The target is a UrcA family protein from Novosphingobium sp. 17-62-19.

Target sequence: MKFAAALTVAALHLHANAGAREQPATDAEREQAGDTYIGCQIEKARRLDDGLSDAMTIGRAIAASCRTEMENLARVLAKGEKRDRVRLLVIDRLASHAAQDASVVVLLERKRRTDPGMRQ

Starting nanobody, numbered sequentially along the chain: QVQLVESGGGLVQPGGSLRLSCAASGFTKYIQQVAWFRQAPGKEREGVSWLRTDDGSTTYVDSVKDRFTISRHNANNTVYLQMNMLKPEDTAIYYCAAESLLGAYKEDLFYYYWGQGTQVTVSS

Modelled complex:
Amino acid sequence: MKFAAALTVAALHLHANAGAREQPATDAEREQAGDTYIGCQIEKARRLDDGLSDAMTIGRAIAASCRTEMENLARVLAKGEKRDRVRLLVIDRLASHAAQDASVVVLLERKRRTDPGMRQ
Amino acid sequence: QVQLVESGGGLVQPGGSLRLSCAASGFTKYIQQVAWFRQAPGKEREGVSWLRTDDGSTTYVDSVKDRFTISRHNANNTVYLQMNMLKPEDTAIYYCAAESLLGAYKEDLFYYYWGQGTQVTVSS
Repeated sequence: MKFAAALTVAALHLHANAGAREQPATDAEREQAGDTYIGCQIEKARRLDDGLSDAMTIGRAIAASCRTEMENLARVLAKGEKRDRVRLLVIDRLASHAAQDASVVVLLERKRRTDPGMRQ
Repeated sequence: QVQLVESGGGLVQPGGSLRLSCAASGFTKYIQQVAWFRQAPGKEREGVSWLRTDDGSTTYVDSVKDRFTISRHNANNTVYLQMNMLKPEDTAIYYCAAESLLGAYKEDLFYYYWGQGTQVTVSS
């Protein structure tokens, strides 16, 4: 029965978080978290860019709007890492660059809208 | 979604050369850096070479600096690792990885798109 296998996986995951050694995230888990974060940034860039504000101003707004997705990506990337300094480095780097990363997304989305292929 | 596929691994004698390829497909325009990592038996995965997609600048770990060259061919969305003067200590599974974060991070923890790996064996 597929339901029994799914429940076993969920129980193992909760057990690992509660008291056992946490395993590193799988490639699939990392990819999903990354796609979710970049997807949030793209969606917000499309909604928030008025064409008048500079990209960093919009990037700061995107960073605030996508904070949960950024924090989840940081958690997933640092999963299973026992060295507190390395874990904090990942979290700090993502947080401190969030607005800058989002501003690049704004600029790339602006370029997409003006690409001659997009006008076709 | 980004998909990375490595190729070009194999068995080679010391002093030989190999060229690895990393073909990228999918949602690639937001990729800020592509990197090669390697993992030898019983060792931690380590970074080898990094290429920034915005300006093409490259970085290498000291142990490969004069022997390996990372490059990009924009027309086919492929990144290469030319490996010359290969040594037995270069034996490893080589991974292509990509990240979309500004700041050009080198640590594997910042990479969330990974290829399947390709084996390179340098045997005497």

All structures and binding outcomes described here were computed, and none was measured.

## Candidate 1

In the K29→R + G103→A + Y111→L variant, predicted recognition of the target was far poorer. In the starting baseline, CDR1 residue K29 sat near the like-charged target R112, a pairing that arginine would not relieve. In CDR3, G103 had no stable contact, and Y111 only grazed target R30 and L77. The variant could not be placed reliably, and these sparse contacts did not explain the loss.

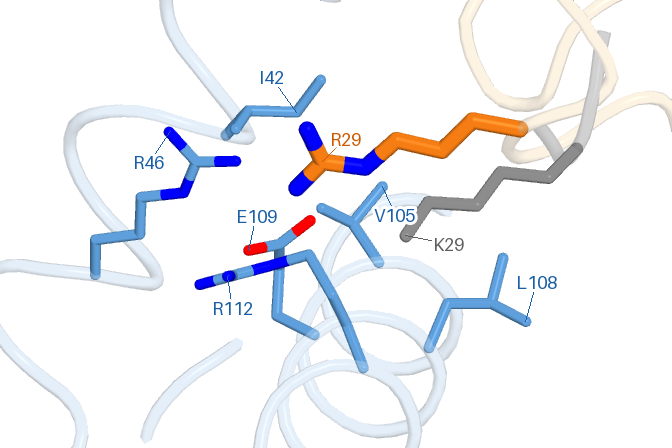
K29→R overlaid on the baseline pose near target E109 and R112, with the old side chain gray, the new one orange and target residues blue. Throughout, dashed lines are the polar contacts of just the one model drawn; only those that persist from model to model count as bonds in the text.

## Candidate 2

The binder bearing Y105→F + Y111→W was predicted to engage the target more tightly than the baseline did. Phenylalanine gave up Y105's hydrogen bonds to target H97 and the R93 backbone but still lay against R93, suggesting that the hydroxyl was dispensable. W111 gained a backbone hydrogen bond with target R30, and binder L101 picked up target Y37. Neither substitution could be credited alone, and both entered the baseline.

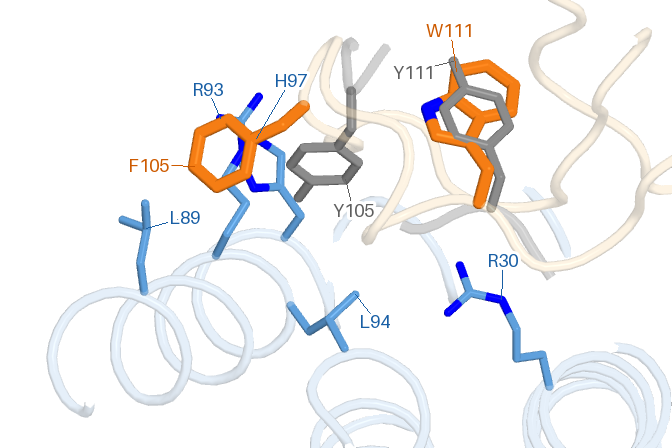
Y105→F + Y111→W with target R30, R93 and H97.

## Candidate 3

With A104→E, modelled affinity for the target worsened sharply. This CDR3 alanine had only brushed target R93. Glutamate might have been expected to pair with that arginine, but no credible bound arrangement emerged, leaving the cause unclear. The baseline kept alanine.

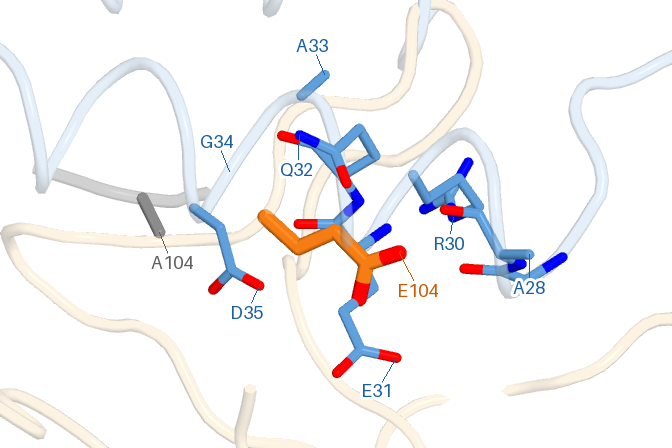
A104→E overlaid on the baseline pose, with target D27, R30, E31 and D35.

## Candidate 4

Predicted affinity for the Q33→N variant stayed about the same. Neither amide made a lasting contact from this CDR1 position, which probably explained the tolerance for a shorter side chain. A salt bridge appeared between binder E107 and target R93 without clear benefit, and the substitution was not kept.

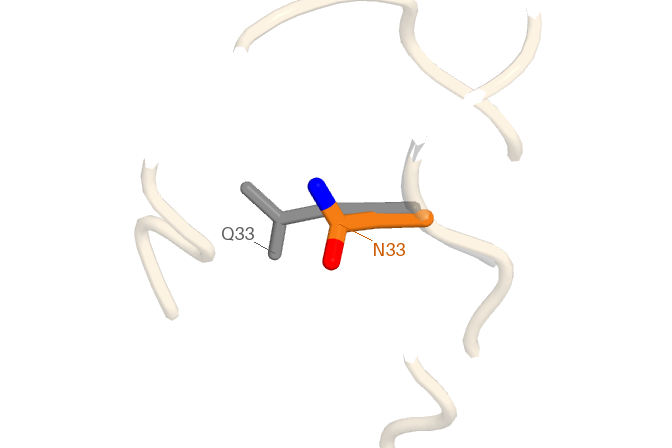
Q33→N, with no target residue near enough to draw.

## Candidate 5

Per the model, Y30→D + F105→M probably lowered affinity greatly. Y30 in CDR1 had rested on the hydrophobic target residues I38, I42 and L108 while hydrogen bonding to target E109, and F105 had leaned on target R93. The variant had no dependable pose. A short, charged aspartate seemed ill suited to the nonpolar patch, although exchanging the F105 ring for flexible methionine may also have contributed.

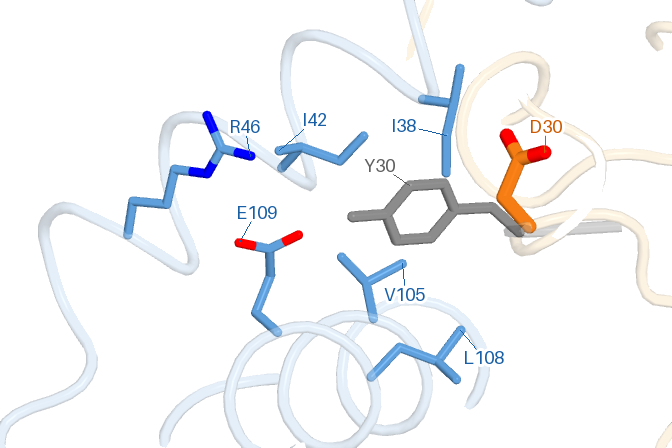
Y30→D overlaid on the baseline pose beside target I38, I42, L108 and E109.

## Candidate 6

Once Q32→V + L109→W + Y112→D was introduced, the nanobody became a far weaker binder in the prediction. Binder Q32 had skimmed target V104 and L108, while L109 met target V90 and made a backbone hydrogen bond with target R30. Y112 had nestled among target R30, G34, L73 and L77. Placing a charge in that partly hydrophobic site was a plausible cause, as was crowding by tryptophan, but no reliable complex was available to distinguish them.

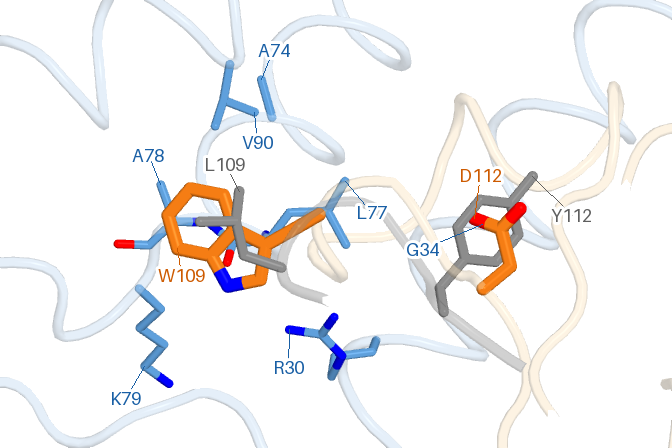
L109→W + Y112→D overlaid on the baseline pose near target R30, G34, L77 and V90.

## Candidate 7

In the G103→W variant, computed recognition of the target was much poorer. Glycine had scarcely reached target H97 and D101. Tryptophan hydrogen bonded to H97 and packed against it and target Q100, but binder L101 lost target Y37. The added contacts may have come at the expense of a loop shape that glycine allowed.

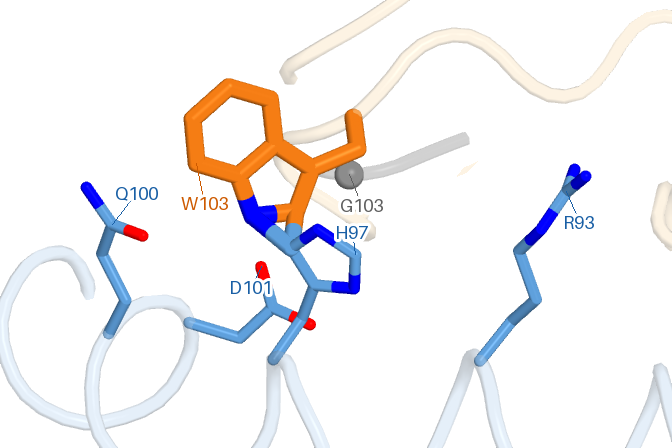
G103→W with target H97, Q100 and D101.

## Candidate 8

The binder bearing L101→D + F110→Y was expected to hold the target far less tightly than the baseline did. Binder L101 had lain against target Y37 and D101, and F110 against target V90 and R93. The variant's placement was uncertain. Its new aspartate may have been repelled by target D101, or the tyrosine hydroxyl may have been costly to bury.

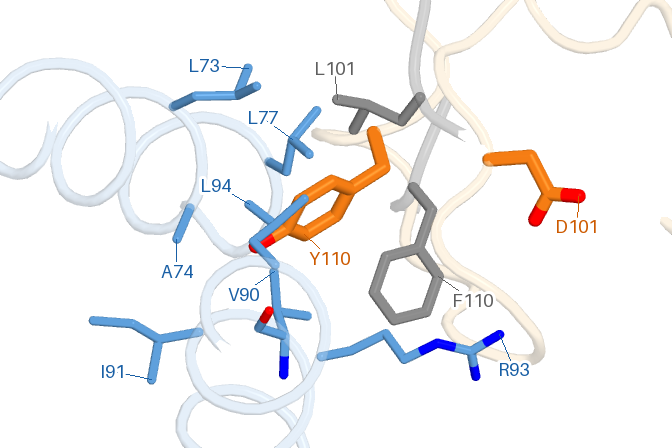
L101→D + F110→Y overlaid on the baseline pose, with target L77, V90, R93 and L94.

## Candidate 9

With F27→Y + Y30→W + S100→Y, predicted affinity worsened. Binder position 27 lost its contact with target I42. W30 covered target I42, V105, L108 and E109 but lacked tyrosine's I38 contact and hydrogen bond to E109. Y100 met target I38, as serine had, and binder W114 gained target D27. The larger rings apparently failed to repay the contacts lost in CDR1, and the baseline stood.

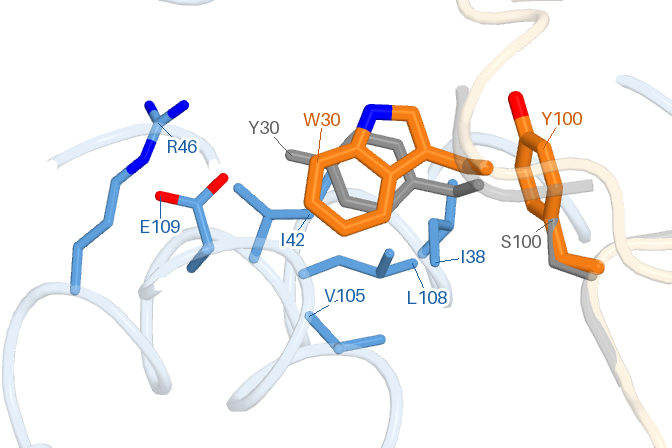
Y30→W + S100→Y with target I38, I42, V105, L108 and E109.

## Candidate 10

Predicted affinity for the L102→P + F110→I + Y113→I variant went down steeply. L102 had touched target V104 and formed a backbone hydrogen bond with target D101, which proline, lacking an amide hydrogen, could disrupt. The isoleucines removed the F110 ring from target V90 and R93, and the Y113 ring from target E31 and D35, along with the hydroxyl available to bond with D35. No trustworthy pose resulted, and any of these changes could have been responsible.

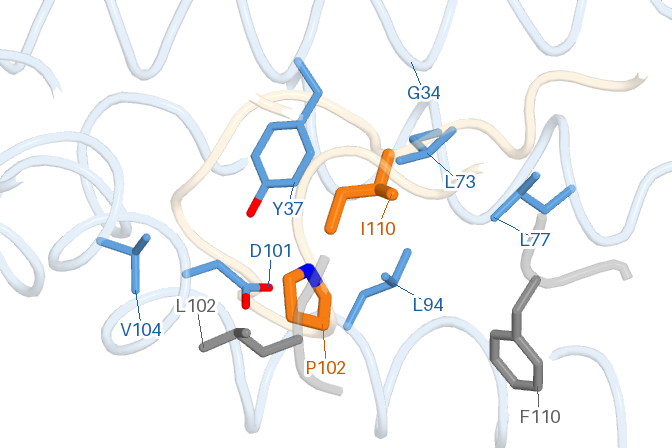
L102→P + F110→I overlaid on the baseline pose, with target Y37, L94, D101 and V104.

## Candidate 11

According to the model, Y30→S probably cut affinity severely. Serine retained a hydroxyl but lacked the ring that had covered target I38, I42 and L108, and was likely too short to reach target E109. Although no convincing complex was obtained, this single substitution pointed to Y30 as an anchor.

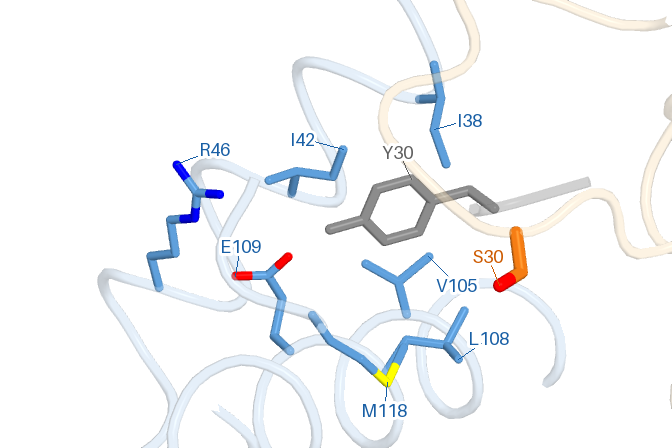
Y30→S overlaid on the baseline pose beside target I38, I42, L108 and E109.

## Candidate 12

Once L102→S + A104→E + W111→Y was introduced, the nanobody became a tighter binder in the model. S102 gave up leucine's contact with target V104 but kept the backbone hydrogen bond to target D101, added another bond to that aspartate, and packed against it and target Q100. A small hydroxyl side chain plausibly suited this polar spot. E104 settled against target H97, while the restored Y111 lost the backbone bond to target R30.

Elsewhere, binder E107 formed a salt bridge with target R93, F110 reached target L94, and Q1 lost a backbone bond to target D35. Because A104→E alone had fared badly, its effect appeared to depend on the accompanying substitutions. All three entered the baseline.

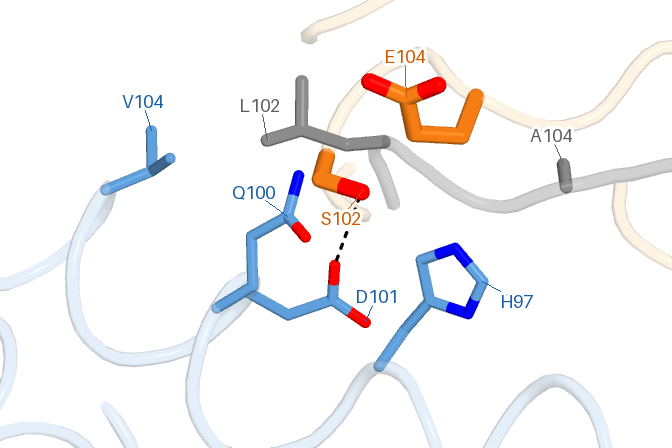
L102→S + A104→E with target H97, Q100, D101 and V104.

## Candidate 13

In the Y112→K variant, modelled recognition was far poorer. Tyrosine had contacted target R30, G34 and L73, whereas lysine kept only G34. Binder L101 also lost target L94, and S102 its packing against target Q100 and D101. As with the earlier aspartate, a charged side chain seemed a poor replacement for the ring.

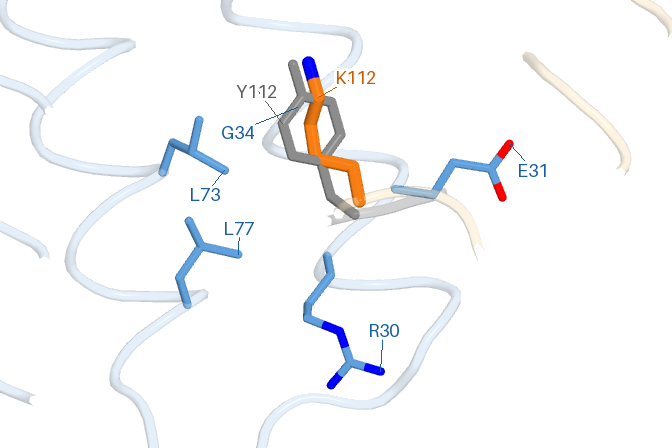
Y112→K with target R30, G34, L73 and L77.

## Candidate 14

The binder bearing Y111→F was predicted to engage the target about as tightly as the baseline did. Tyrosine had grazed target R30 and L77, and phenylalanine grazed only R30, while binder S102 lost target Q100. The hydroxyl seemed to matter little at this peripheral position, and tyrosine stayed.

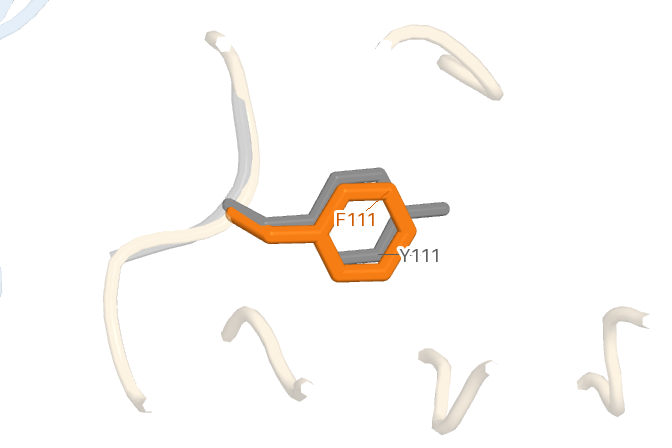
Y111→F, with no target residue close enough to show.

## Candidate 15

With E99→L, computed affinity for the target improved. Neither side chain made steady contact, so the effect was probably indirect, perhaps through the shape or charge of CDR3. Binder G103 and E104 gained backbone hydrogen bonds with target D101 and R93, respectively. S102 shifted its packing from target Q100 and D101 to V104, and binder L101 lost target L94. Leucine joined the baseline.

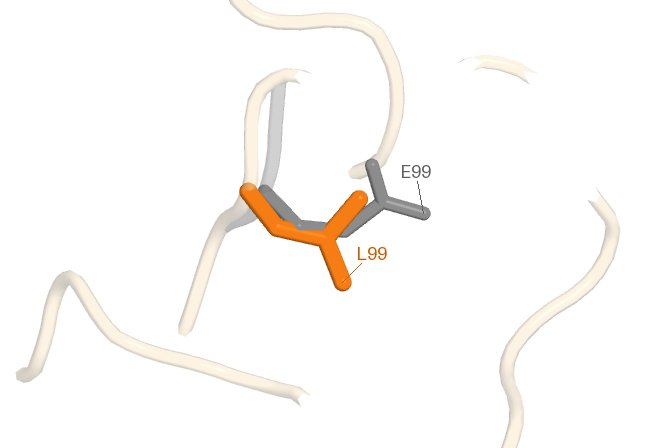
E99→L, with no target residue within drawing range.

## Candidate 16

Predicted affinity for the S100→P + G103→D variant went down. Proline preserved serine's contact with target I38, but D103 lost glycine's backbone hydrogen bond to target D101. Like the alanine and tryptophan results, this suggested that position 103 needed glycine's small size or flexibility, although proline's rigidity may have contributed. Neither substitution was kept.

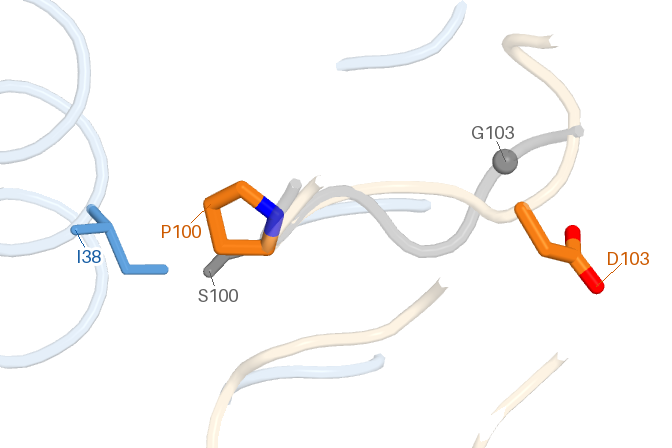
S100→P + G103→D with target I38, the baseline binder overlaid on the new pose.

## What the predictions favored

The best design was candidate 15, which carried E99→L + L102→S + A104→E + Y105→F and was predicted to bind far better than the starting nanobody.

Final sequence: QVQLVESGGGLVQPGGSLRLSCAASGFTKYIQQVAWFRQAPGKEREGVSWLRTDDGSTTYVDSVKDRFTISRHNANNTVYLQMNMLKPEDTAIYYCAALSLSGEFKEDLFYYYWGQGTQVTVSS

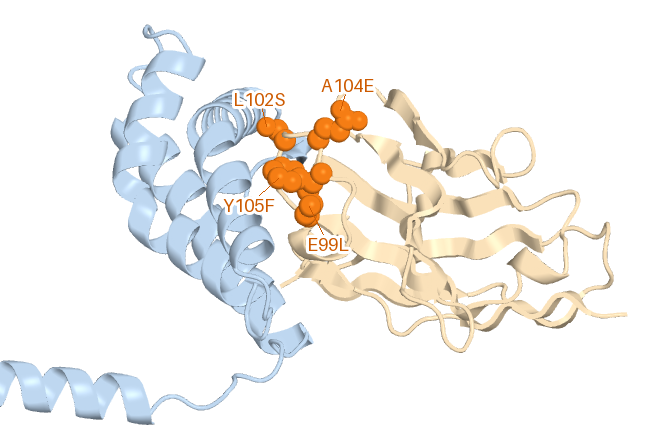
The final complex, with the target pale blue, the binder pale orange and side chains changed from the start as orange spheres.

The predictions favored aromatic binder residues against the target's helices. In CDR1, Y30 covered target I38, I42 and L108 and bonded to E109, with F27 alongside on target I42. In CDR3, Y112 occupied the site formed by target R30, G34, L73 and L77, F105 and F110 flanked target R93, and Y113 bonded to target D35. Binder L101 and L109 added nonpolar contact with target Y37 and V90. Among these residues, single substitutions supported Y30 and Y112 most directly.

Near target D101, the favored loop had a small hydrogen bond donor at 102 and glycine at 103, supported indirectly by leucine at 99, while E107 paired with target R93. Glutamate at 104 was accepted only alongside S102 and Y111. Binder positions 33 and 111 tolerated conservative changes. The predictions argued against small or charged replacements for Y30, charge at 112 and side chains at 103, and, less directly, against an acid at 101 or proline at 100 or 102.